# Editing a minibinder against a gammaproteobacterial PH domain-containing protein

The target is a PH domain-containing protein from Gammaproteobacteria.

Target sequence: MIDQTDKHLKEWVATIEDNITVSLEAPTDLKDKEQRVIWLYLIDLAEMTPHQESKKSNWRIFLRYLVTVSATPPEEAHRLLGKLLLATLESSEFEVEPEPIPVSLWTAFGIIPRPAFMLRVPLNTKKLDRKSKPVLNLVAHTPQR

Starting binder sequence: GALSPAQRRAAERQARRNRREIRRLLGGLPELRELAEDVNDYQLRRPPPGWEPFFSSLMRFVRRVARRARAS

In silico complex, binder last:
């Protein structure tokens, strides 16, 4: 499932910007200053808080990806990050987390804080109270407008 | 920053402990169990220098889901 999500996200980024490296690795400082890299690093899983009316487990699980860009000059990195952010905000499929990226995350990567956002990717809702074949049901979004 | 051999072994030991706990806690939720195992393997494959918080975050999620499943 994560491999399919990684592939889906790489394909989605390719619709936004051509001829760019997309890396699933933890972001690092690049030695080649002419390289442009979009980093998509899987941070963790999260669960949406259930509503009071949820009687059965409708598990709403997200993958959380850190999105950041390495490019030279810094204006190019900002342009690409802004382009990715706008595409996410216009998407019916993905969400941007509003909270700032905590400094402790950058410490864990061993790099200085840099412009970034957190991307939420919802996963299928499944019946979790029995051993049956998976019910394939992505969060159903009707395209807006 | 690459992990030292000792740090890599510590991460591997933690990942094995996590996998056992995931199987124990999510045995009745096979799709979530497989997802958590996949994330556990993902975190071990290319760990950042400060890898411990990522494993801790995963296990907090696993324990929360397991508690909710028992309560429902």
């Amino acid at each position: 499932m994560i491999d399919q999500t990684d592939k889906h996200l790489k394909e989605w980024v390719a619709t936004i910007e051509d001829n760019i490296t997309v890396s699933l690795e933890a972001p690092t400082d690049l030695k080649d200053k002419e390289q442009r890299v979009i980093w998509l690093y899987l941070i963790d899983l999260a669960e949406m808080t259930p509503h009071q009316e949820s009687k059965k487990s409708n598990w709403r699980i997200f993958l959380r990806y850190l999105v950041t860009v390495s490019a030279t000059p810094p204006e190019e990195a900002h342009r690409l990050l802004g382009k990715l952010l706008l595409a996410t905000l216009e998407s019916s499929e993905f969400e941007v987390e509003p909270e700032p990226i905590p400094v402790s995350l950058w410490t864990a990567f061993g790099i200085i804080p840099r412009p970034a956002f957190m991307l939420r990717v919802p996963l299928n809702t499944k019946k979790l109270d029995r051993k049956s074949k998976p019910v394939l049901n992505l969060v159903a979004h009707t395209p807006q407008r | 920053g690459a992990l030292s051999p000792a740090q890599r072994r510590a991460a591997e030991r933690q990942a094995r402990r996590n996998r056992r706990e995931i199987r124990r806690l999510l045995g009745g939720l096979p799709e979530l169990r497989e997802l958590a195992e996949d994330v556990n393997d993902y975190q071990l494959r290319r760990p950042p220098p400060g890898w411990e918080p990522f494993f801790s975050s995963l296990m907090r999620f696993v324990r929360r889901v397991a508690r909710r499943a028992r309560a429902s």

All structures and binding effects here are computed, not measured, and may be mistaken.

## P30K/E31D/Y42F

On the binder's second helix, P30 makes no lasting contact and E31 grazes the target's K127, L128 and S132, while Y42 rests on the target's I2 and L42 and hydrogen-bonds to its L24 backbone. The variant is predicted to bind more weakly than the start and is dropped. K30 stays free, D31 meets the target's L128, and F42 lies against its Y41 and L42. Losing the tyrosine's hydrogen bond may contribute, but the edits cannot be separated.

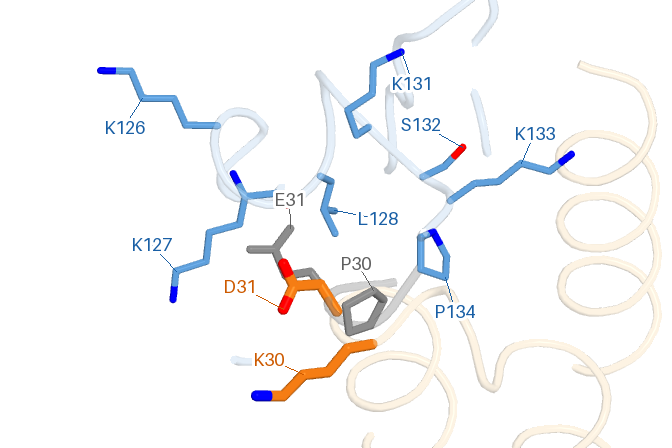
E31D and P30K near the target's K127, L128 and S132, with old side chains gray, new ones orange and target residues blue. Throughout, dashed lines are the polar contacts of just the one model drawn; the description keeps to bonds found in a majority of the models.

## F61Y

F61, on the binder's third helix, lies across the target's L45, A46, E47 and I61. Adding a hydroxyl is predicted to be very harmful, so phenylalanine stays. Y61 loses the target's I61, and a new hydrogen bond from binder Q43 to the target's I43 backbone does not compensate. The site probably has little tolerance for a polar tip on the ring.

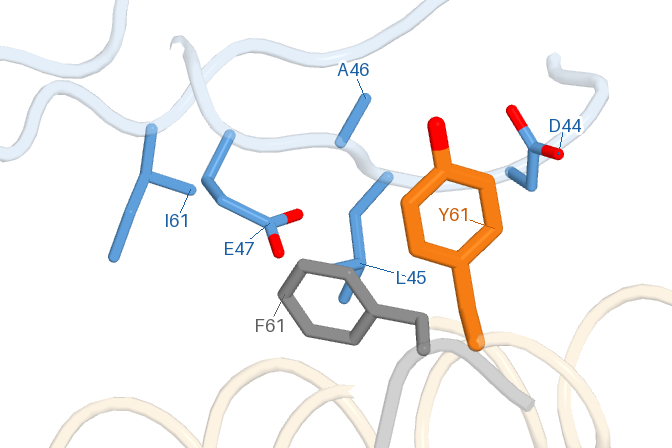
F61Y with the target's L45, A46, E47 and I61.

## L29I/L32N/L35S

Binder L29 is a loop residue with no regular partner. In the second helix, L32 contacts the target's W59, I61 and L128, and L35 its I2, L45 and L123. By the model, this variant is far less likely to bind, and it is discarded. No reliable pose emerges, plausibly because two polar side chains now face a greasy surface.

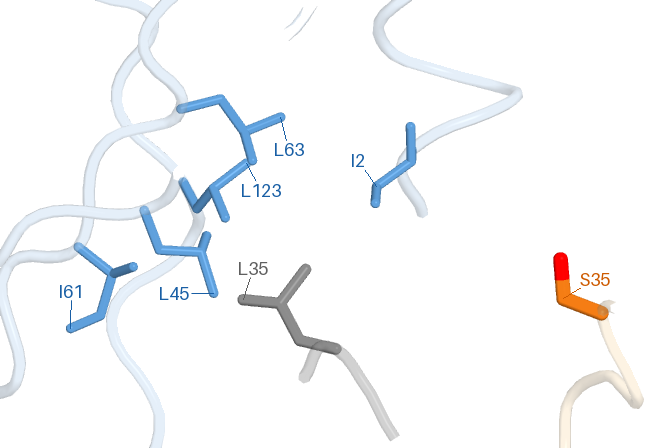
L35S, overlaid on the earlier design's pose, with the target's I2, L45, I61 and L123.

## L35K/F61L/R68H

These edits replace the binder's hydrophobic L35 and F61, along with R68 in the third helix, which forms a salt bridge with the target's E47 and touches its P50 and W59. Predicted affinity decreases sharply, and the start is retained. The model cannot place this binder with confidence. A charge among hydrophobic residues, a missing ring and a weakened ion pair are all possible causes.

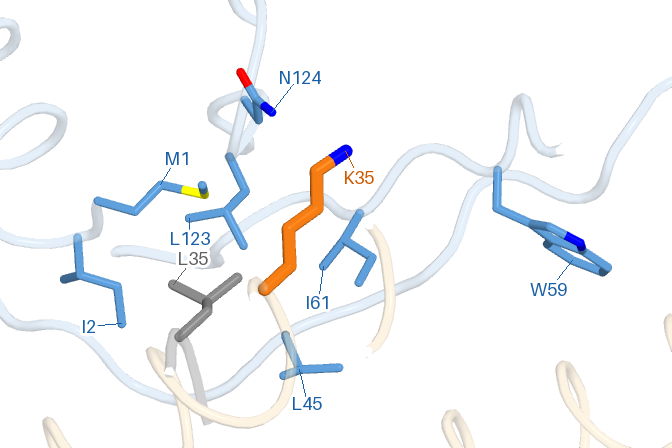
L35K with the target's I2, L45, I61 and L123.

## V39R/F61L/R64F

Binder V39, in the second helix, sits on the target's I2 and L45. F61 covers the strand around the target's A46, and binder R64 only brushes its E47. The combination is computed to be strongly unfavorable and is set aside. The binding mode is again uncertain. Arginine seems ill suited to the valine's nonpolar site, although F61L could also be responsible.

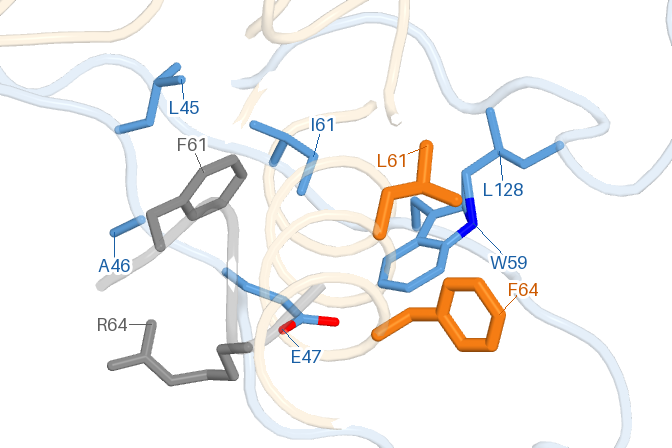
F61L and R64F, superposed on the earlier design's pose, with the target's L45, A46, E47 and I61.

## L29D/L32G/R46H

Here the binder's free L29 and its L32, which leans on the target's W59, I61 and L128, change together with R46, a loop residue ion-paired to the target's E25. Much weaker binding is predicted, so the start remains the best design so far. D29 and G32 hardly reach the target's W59, H46 hydrogen-bonds to its E25, and binder F61 slips off its A46. Glycine probably costs both hydrophobic contact and helix stability.

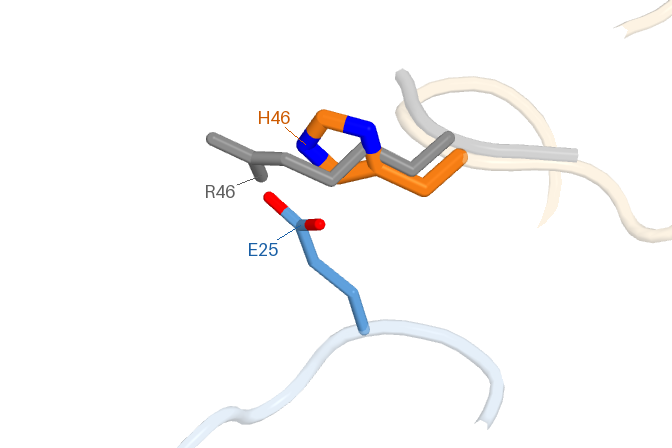
R46H beside the target's E25.

## A2R

A2, at the binder's N-terminus, has no persistent contact with the target. Arginine here is predicted to be helpful, and the variant becomes the best design so far. R2 hydrogen-bonds to the target's A26 backbone and lies against its T28. Meanwhile binder Y42 gains a hydrogen bond to the target's D6, and binder D38 loosens from its I2. The gain could come from the arginine's reach or from these indirect adjustments.

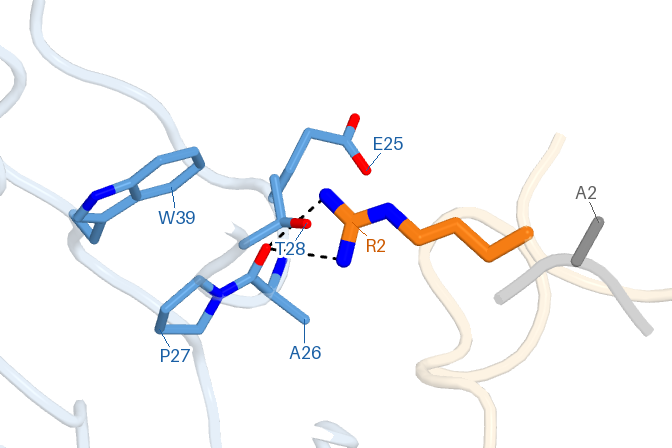
A2R with the target's E25, A26, P27 and T28.

## L32I

Binder L32 now rests on the target's W59 and I61. Its isomer is predicted to be harmless but offers no gain, so leucine stays. I32 keeps only the W59 contact, suggesting that hydrophobic character matters more here than exact shape.

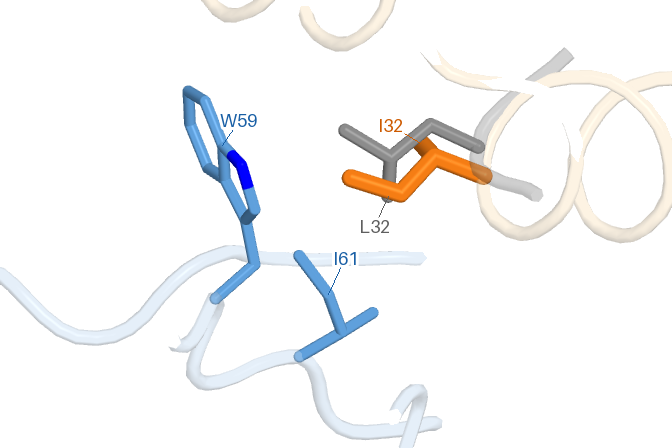
L32I with the target's W59 and I61.

## R2I/Y42F/R46Y

Three polar contacts are involved: binder R2 with the target's A26 backbone, Y42 with its D6, and R46 with its E25. Predicted affinity is essentially unchanged, and the edits are not kept. Binder I2 disengages, F42 settles on the target's Y41 and L42, and Y46 still touches its E25 and keeps a backbone hydrogen bond to its Y41. New contacts elsewhere, including binder S72 with the target's R130, may offset the losses. None of the original side chains appears indispensable.

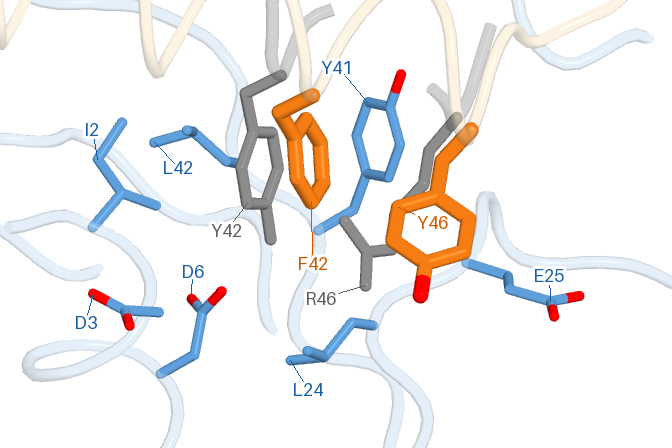
Y42F and R46Y with the target's D6, E25, Y41 and L42.

## P49F/G50W/F61L

In the loop before the binder's third helix, P49 touches the target's F109 and G50 makes a backbone hydrogen bond with its A108. F61 still spans the target's L45, A46, E47 and I61. The variant is less likely to bind, by the model, and is dropped. The new aromatics find the target's helix around A108, but the backbone bond disappears, the pose shifts, and L61 reaches only the target's L45 and E47. Added bulk in the loop apparently fails to repay these losses.

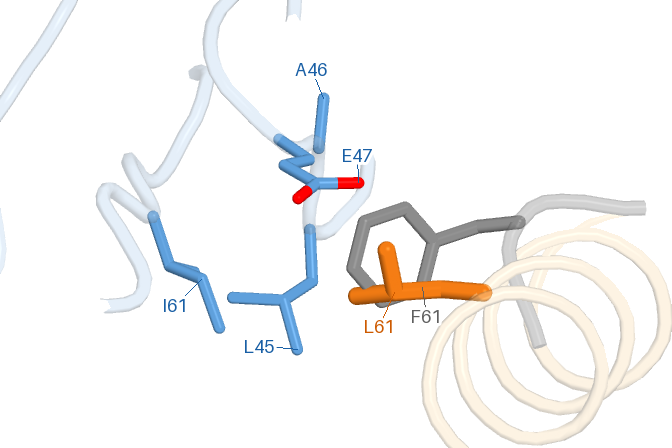
F61L with the target's L45, A46, E47 and I61.

## D38E

Binder D38, on the second helix, just grazes the target's M1 and I2. Lengthening it is computed to be neutral, and the edit is not adopted at this step. E38 hydrogen-bonds to the backbone of both residues, while binder Y42 loses the target's D6. The two effects may cancel.

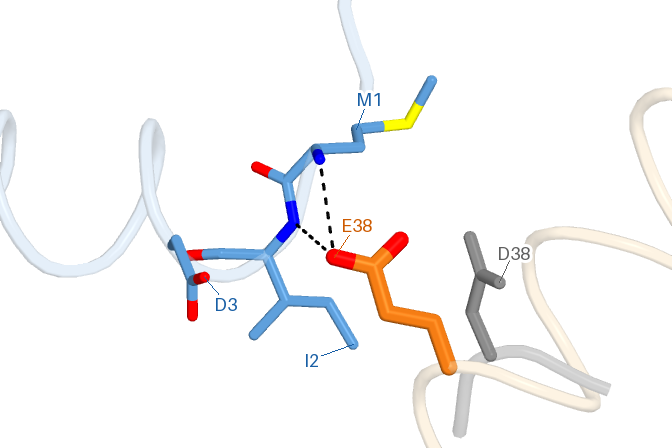
D38E with the target's M1, I2 and D3.

## E34R/P48Y/F54L

Binder E34 has no stable partner, P48 in the loop touches the target's F109, and F54 in the third helix nestles among its Y41, I43, L105, A108 and F109. The variant is predicted to bind far more weakly and is rejected. R34 remains free, Y48 turns to the target's A26, and L54 retains only its Y41 and I43. The pose moves, breaking binder R46's salt bridge to the target's E25. Withdrawing from the target's helix with nothing to compensate is a plausible cause.

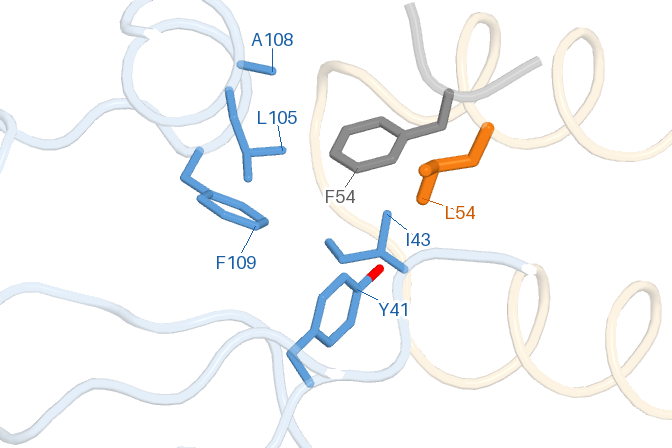
F54L with the target's Y41, I43, L105, A108 and F109.

## E34Q/D38I/R45H

All three sit on the binder's second helix: E34 is free, D38 skims the target's N-terminus, and R45 pairs with the target's D3. A large decrease in predicted affinity follows, leaving A2R as the best design so far. I38 touches the target's I2, while Q34 and H45 make no lasting contact. The lost salt bridge is an incomplete explanation, since R2I/Y42F/R46Y loses it without penalty.

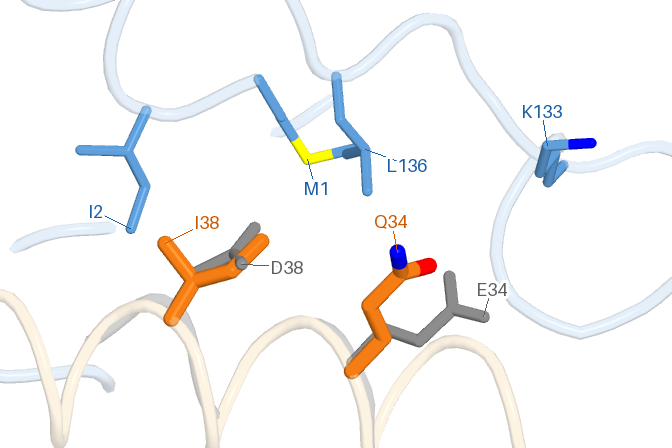
D38I and E34Q with the target's M1, I2, K133 and L136.

## D38E/Q43N/P53Y

Binder D38 lies at the edge of the target's M1 and I2, Q43 barely meets its I43, and P53, early in the third helix, has no regular contact. Predicted affinity increases, and all three edits are carried forward. E38 again bonds to the target's N-terminal backbone, N43 is free, and Y53 covers the target's S104, L105 and A108. Binder R64 also gains a salt bridge with the target's E47. Because D38E alone is neutral, the tyrosine's added surface is an attractive explanation, though it is not tested by itself.

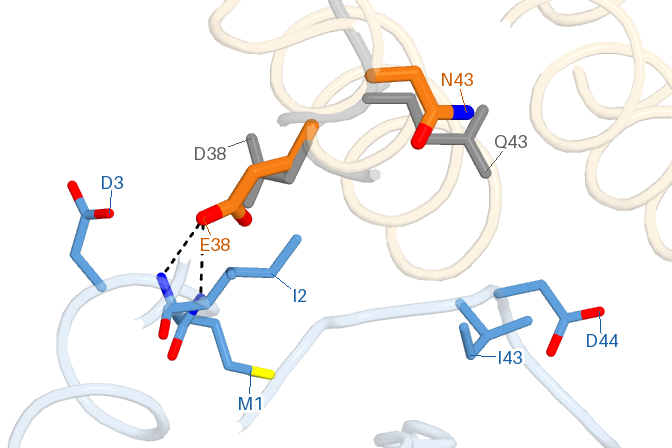
D38E and Q43N with the target's M1, I2, I43 and D44.

## G1S/Y42Q/F54P

Binder G1 is free, Y42 contacts the target's I2, D6 and L42, and F54 fills the patch between its Y41 and F109. This variant is predicted to bind more tightly and becomes the best design so far. S1 stays free, Q42 keeps the target's I2 and L42, and P54 only skims its Y41 and I43. Binder V39 now reaches the target's L42 and D44, and N43 hydrogen-bonds to its I43 backbone. Smaller residues may let the second helix settle closer, while Y53, absent when F54L was tried, may make the phenylalanine dispensable.

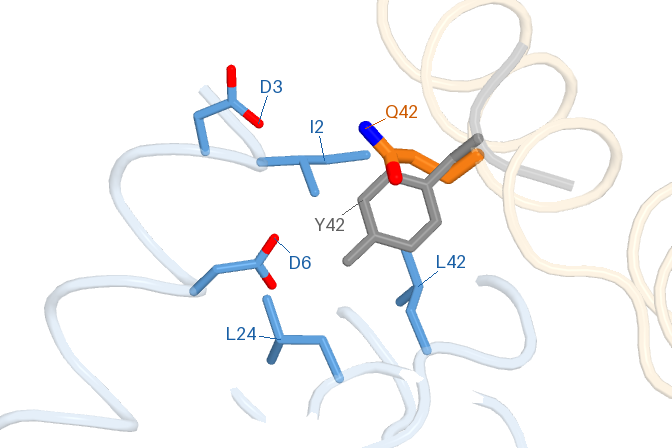
Y42Q with the target's I2, D6, L24 and L42.

## Q42K/P47A/P48H

Binder Q42 lies on the target's I2 and L42, P47 brushes its A26 and Y41, and P48 touches its F109. The edits are computed to be unfavorable and are not kept. K42 gains salt bridges to the target's D3 and D6, H48 hydrogen-bonds to its Y41, and A47 makes no contact. However, binder N43 loses its bond to the target's strand, and R46 loses the target's D6. Exposed ion pairs often yield little, and removing two prolines may loosen the loop.

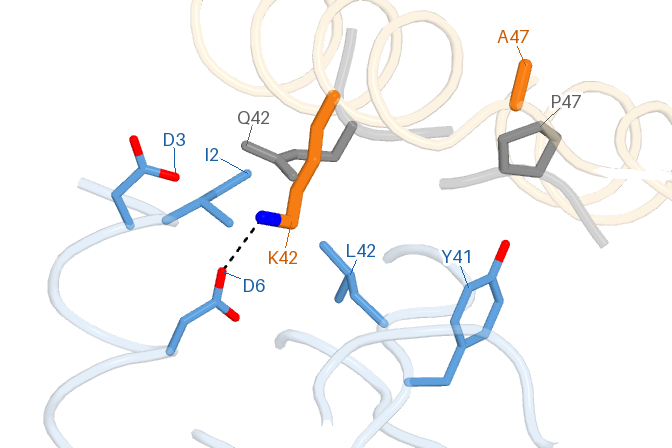
Q42K and P47A with the target's D3, D6, Y41 and L42.

## P48W/G50V/V65W

Binder P48 and G50 meet the target's F109 and A108, while V65 in the third helix contacts its E47 and W59. Enlarging all three is predicted to be very harmful, so they stay as they were. W48 spreads over the target's Y41, I43, L105 and F109, V50 keeps the backbone bond, and W65 adds the target's I61. Yet binder V39 and N43 lose their recently gained strand contacts, as if the bulk props the binder away.

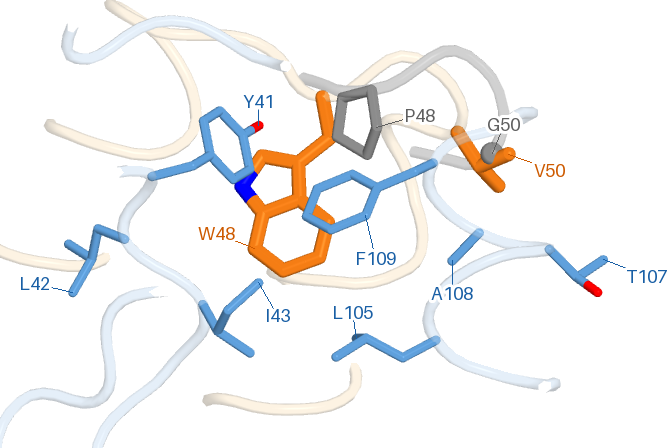
P48W and G50V with the target's Y41, I43, L105, A108 and F109.

## G28K/E38K/L58W

The binder's loop residue G28 grazes the target's R130, E38 bonds to its N-terminal backbone, and L58 in the third helix sits on its D44 and L45. The model makes this variant much less likely to bind, and it is discarded. There is no dependable pose to inspect. Lysine cannot accept the glutamate's hydrogen bonds, and tryptophan may be too large for the leucine's space.

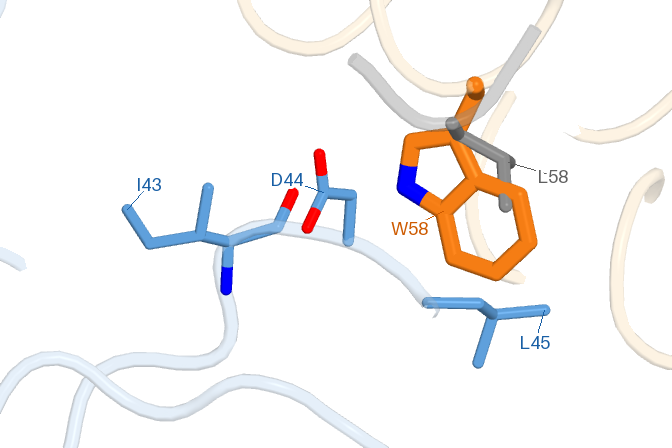
L58W with the target's I43, D44 and L45.

## E38P/Q42V/N43W

Along the binder's second helix, E38 hydrogen-bonds to the target's M1 and I2, Q42 touches its I2 and L42, and N43 bonds to its I43 backbone. Predicted affinity falls steeply, and the variant is dropped. P38 and W43 still touch the target's I2 and I43, respectively, but without hydrogen bonds, and V42 hardly makes contact. A mid-helix proline probably also distorts the binder.

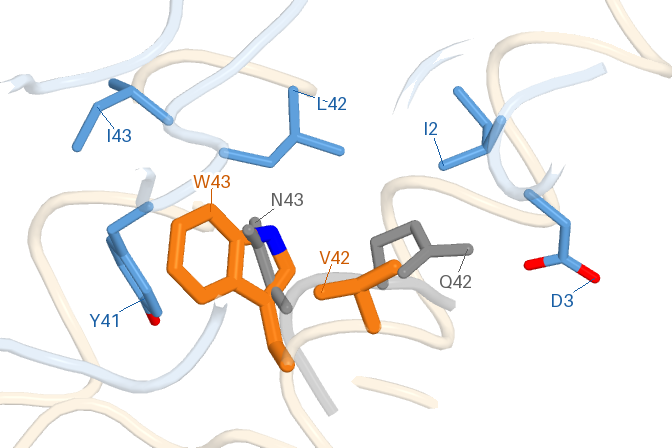
N43W and Q42V with the target's I2, Y41, L42 and I43.

## The final design and what the target wants

The best design overall carries G1S/A2R/D38E/Y42Q/Q43N/P53Y/F54P. It is predicted to bind far more tightly than the start, with a confidently modelled interface.

Final binder sequence: SRLSPAQRRAAERQARRNRREIRRLLGGLPELRELAEEVNDQNLRRPPPGWEYPFSSLMRFVRRVARRARAS

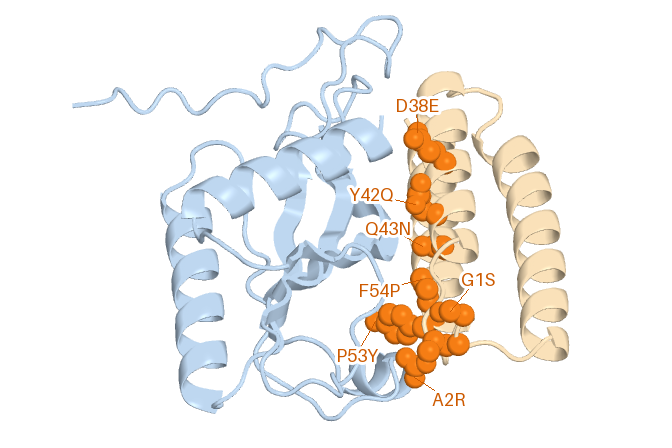
The final complex, with the target pale blue, the binder pale orange and side chains that differ from the start as orange spheres.

The predictions favor a hydrophobic center, with binder L32, L35, V39, L58, F61 and V65 covering the target's surface around L45, W59 and I61. The clearest preference is for phenylalanine over tyrosine at binder position 61, whereas position 32 accepts leucine or isoleucine.

Around this center, the favored design reaches the target's backbone with polar side chains, E38 to its M1 and I2 and N43 to its I43. Binder R46 pairs with the target's D6 and E25, and R64 with its E47, although position 46 can do without arginine in some company. The binder's compact P48, P49 and G50 loop, with aromatic Y53, covers the target's helix from S104 to F109.

Most edits come in groups, so individual preferences are tentative. On the whole, the predictions argue against polar or charged residues in the center, glycine or proline within the second helix, and bulky loop replacements that add contacts at the expense of the existing fit.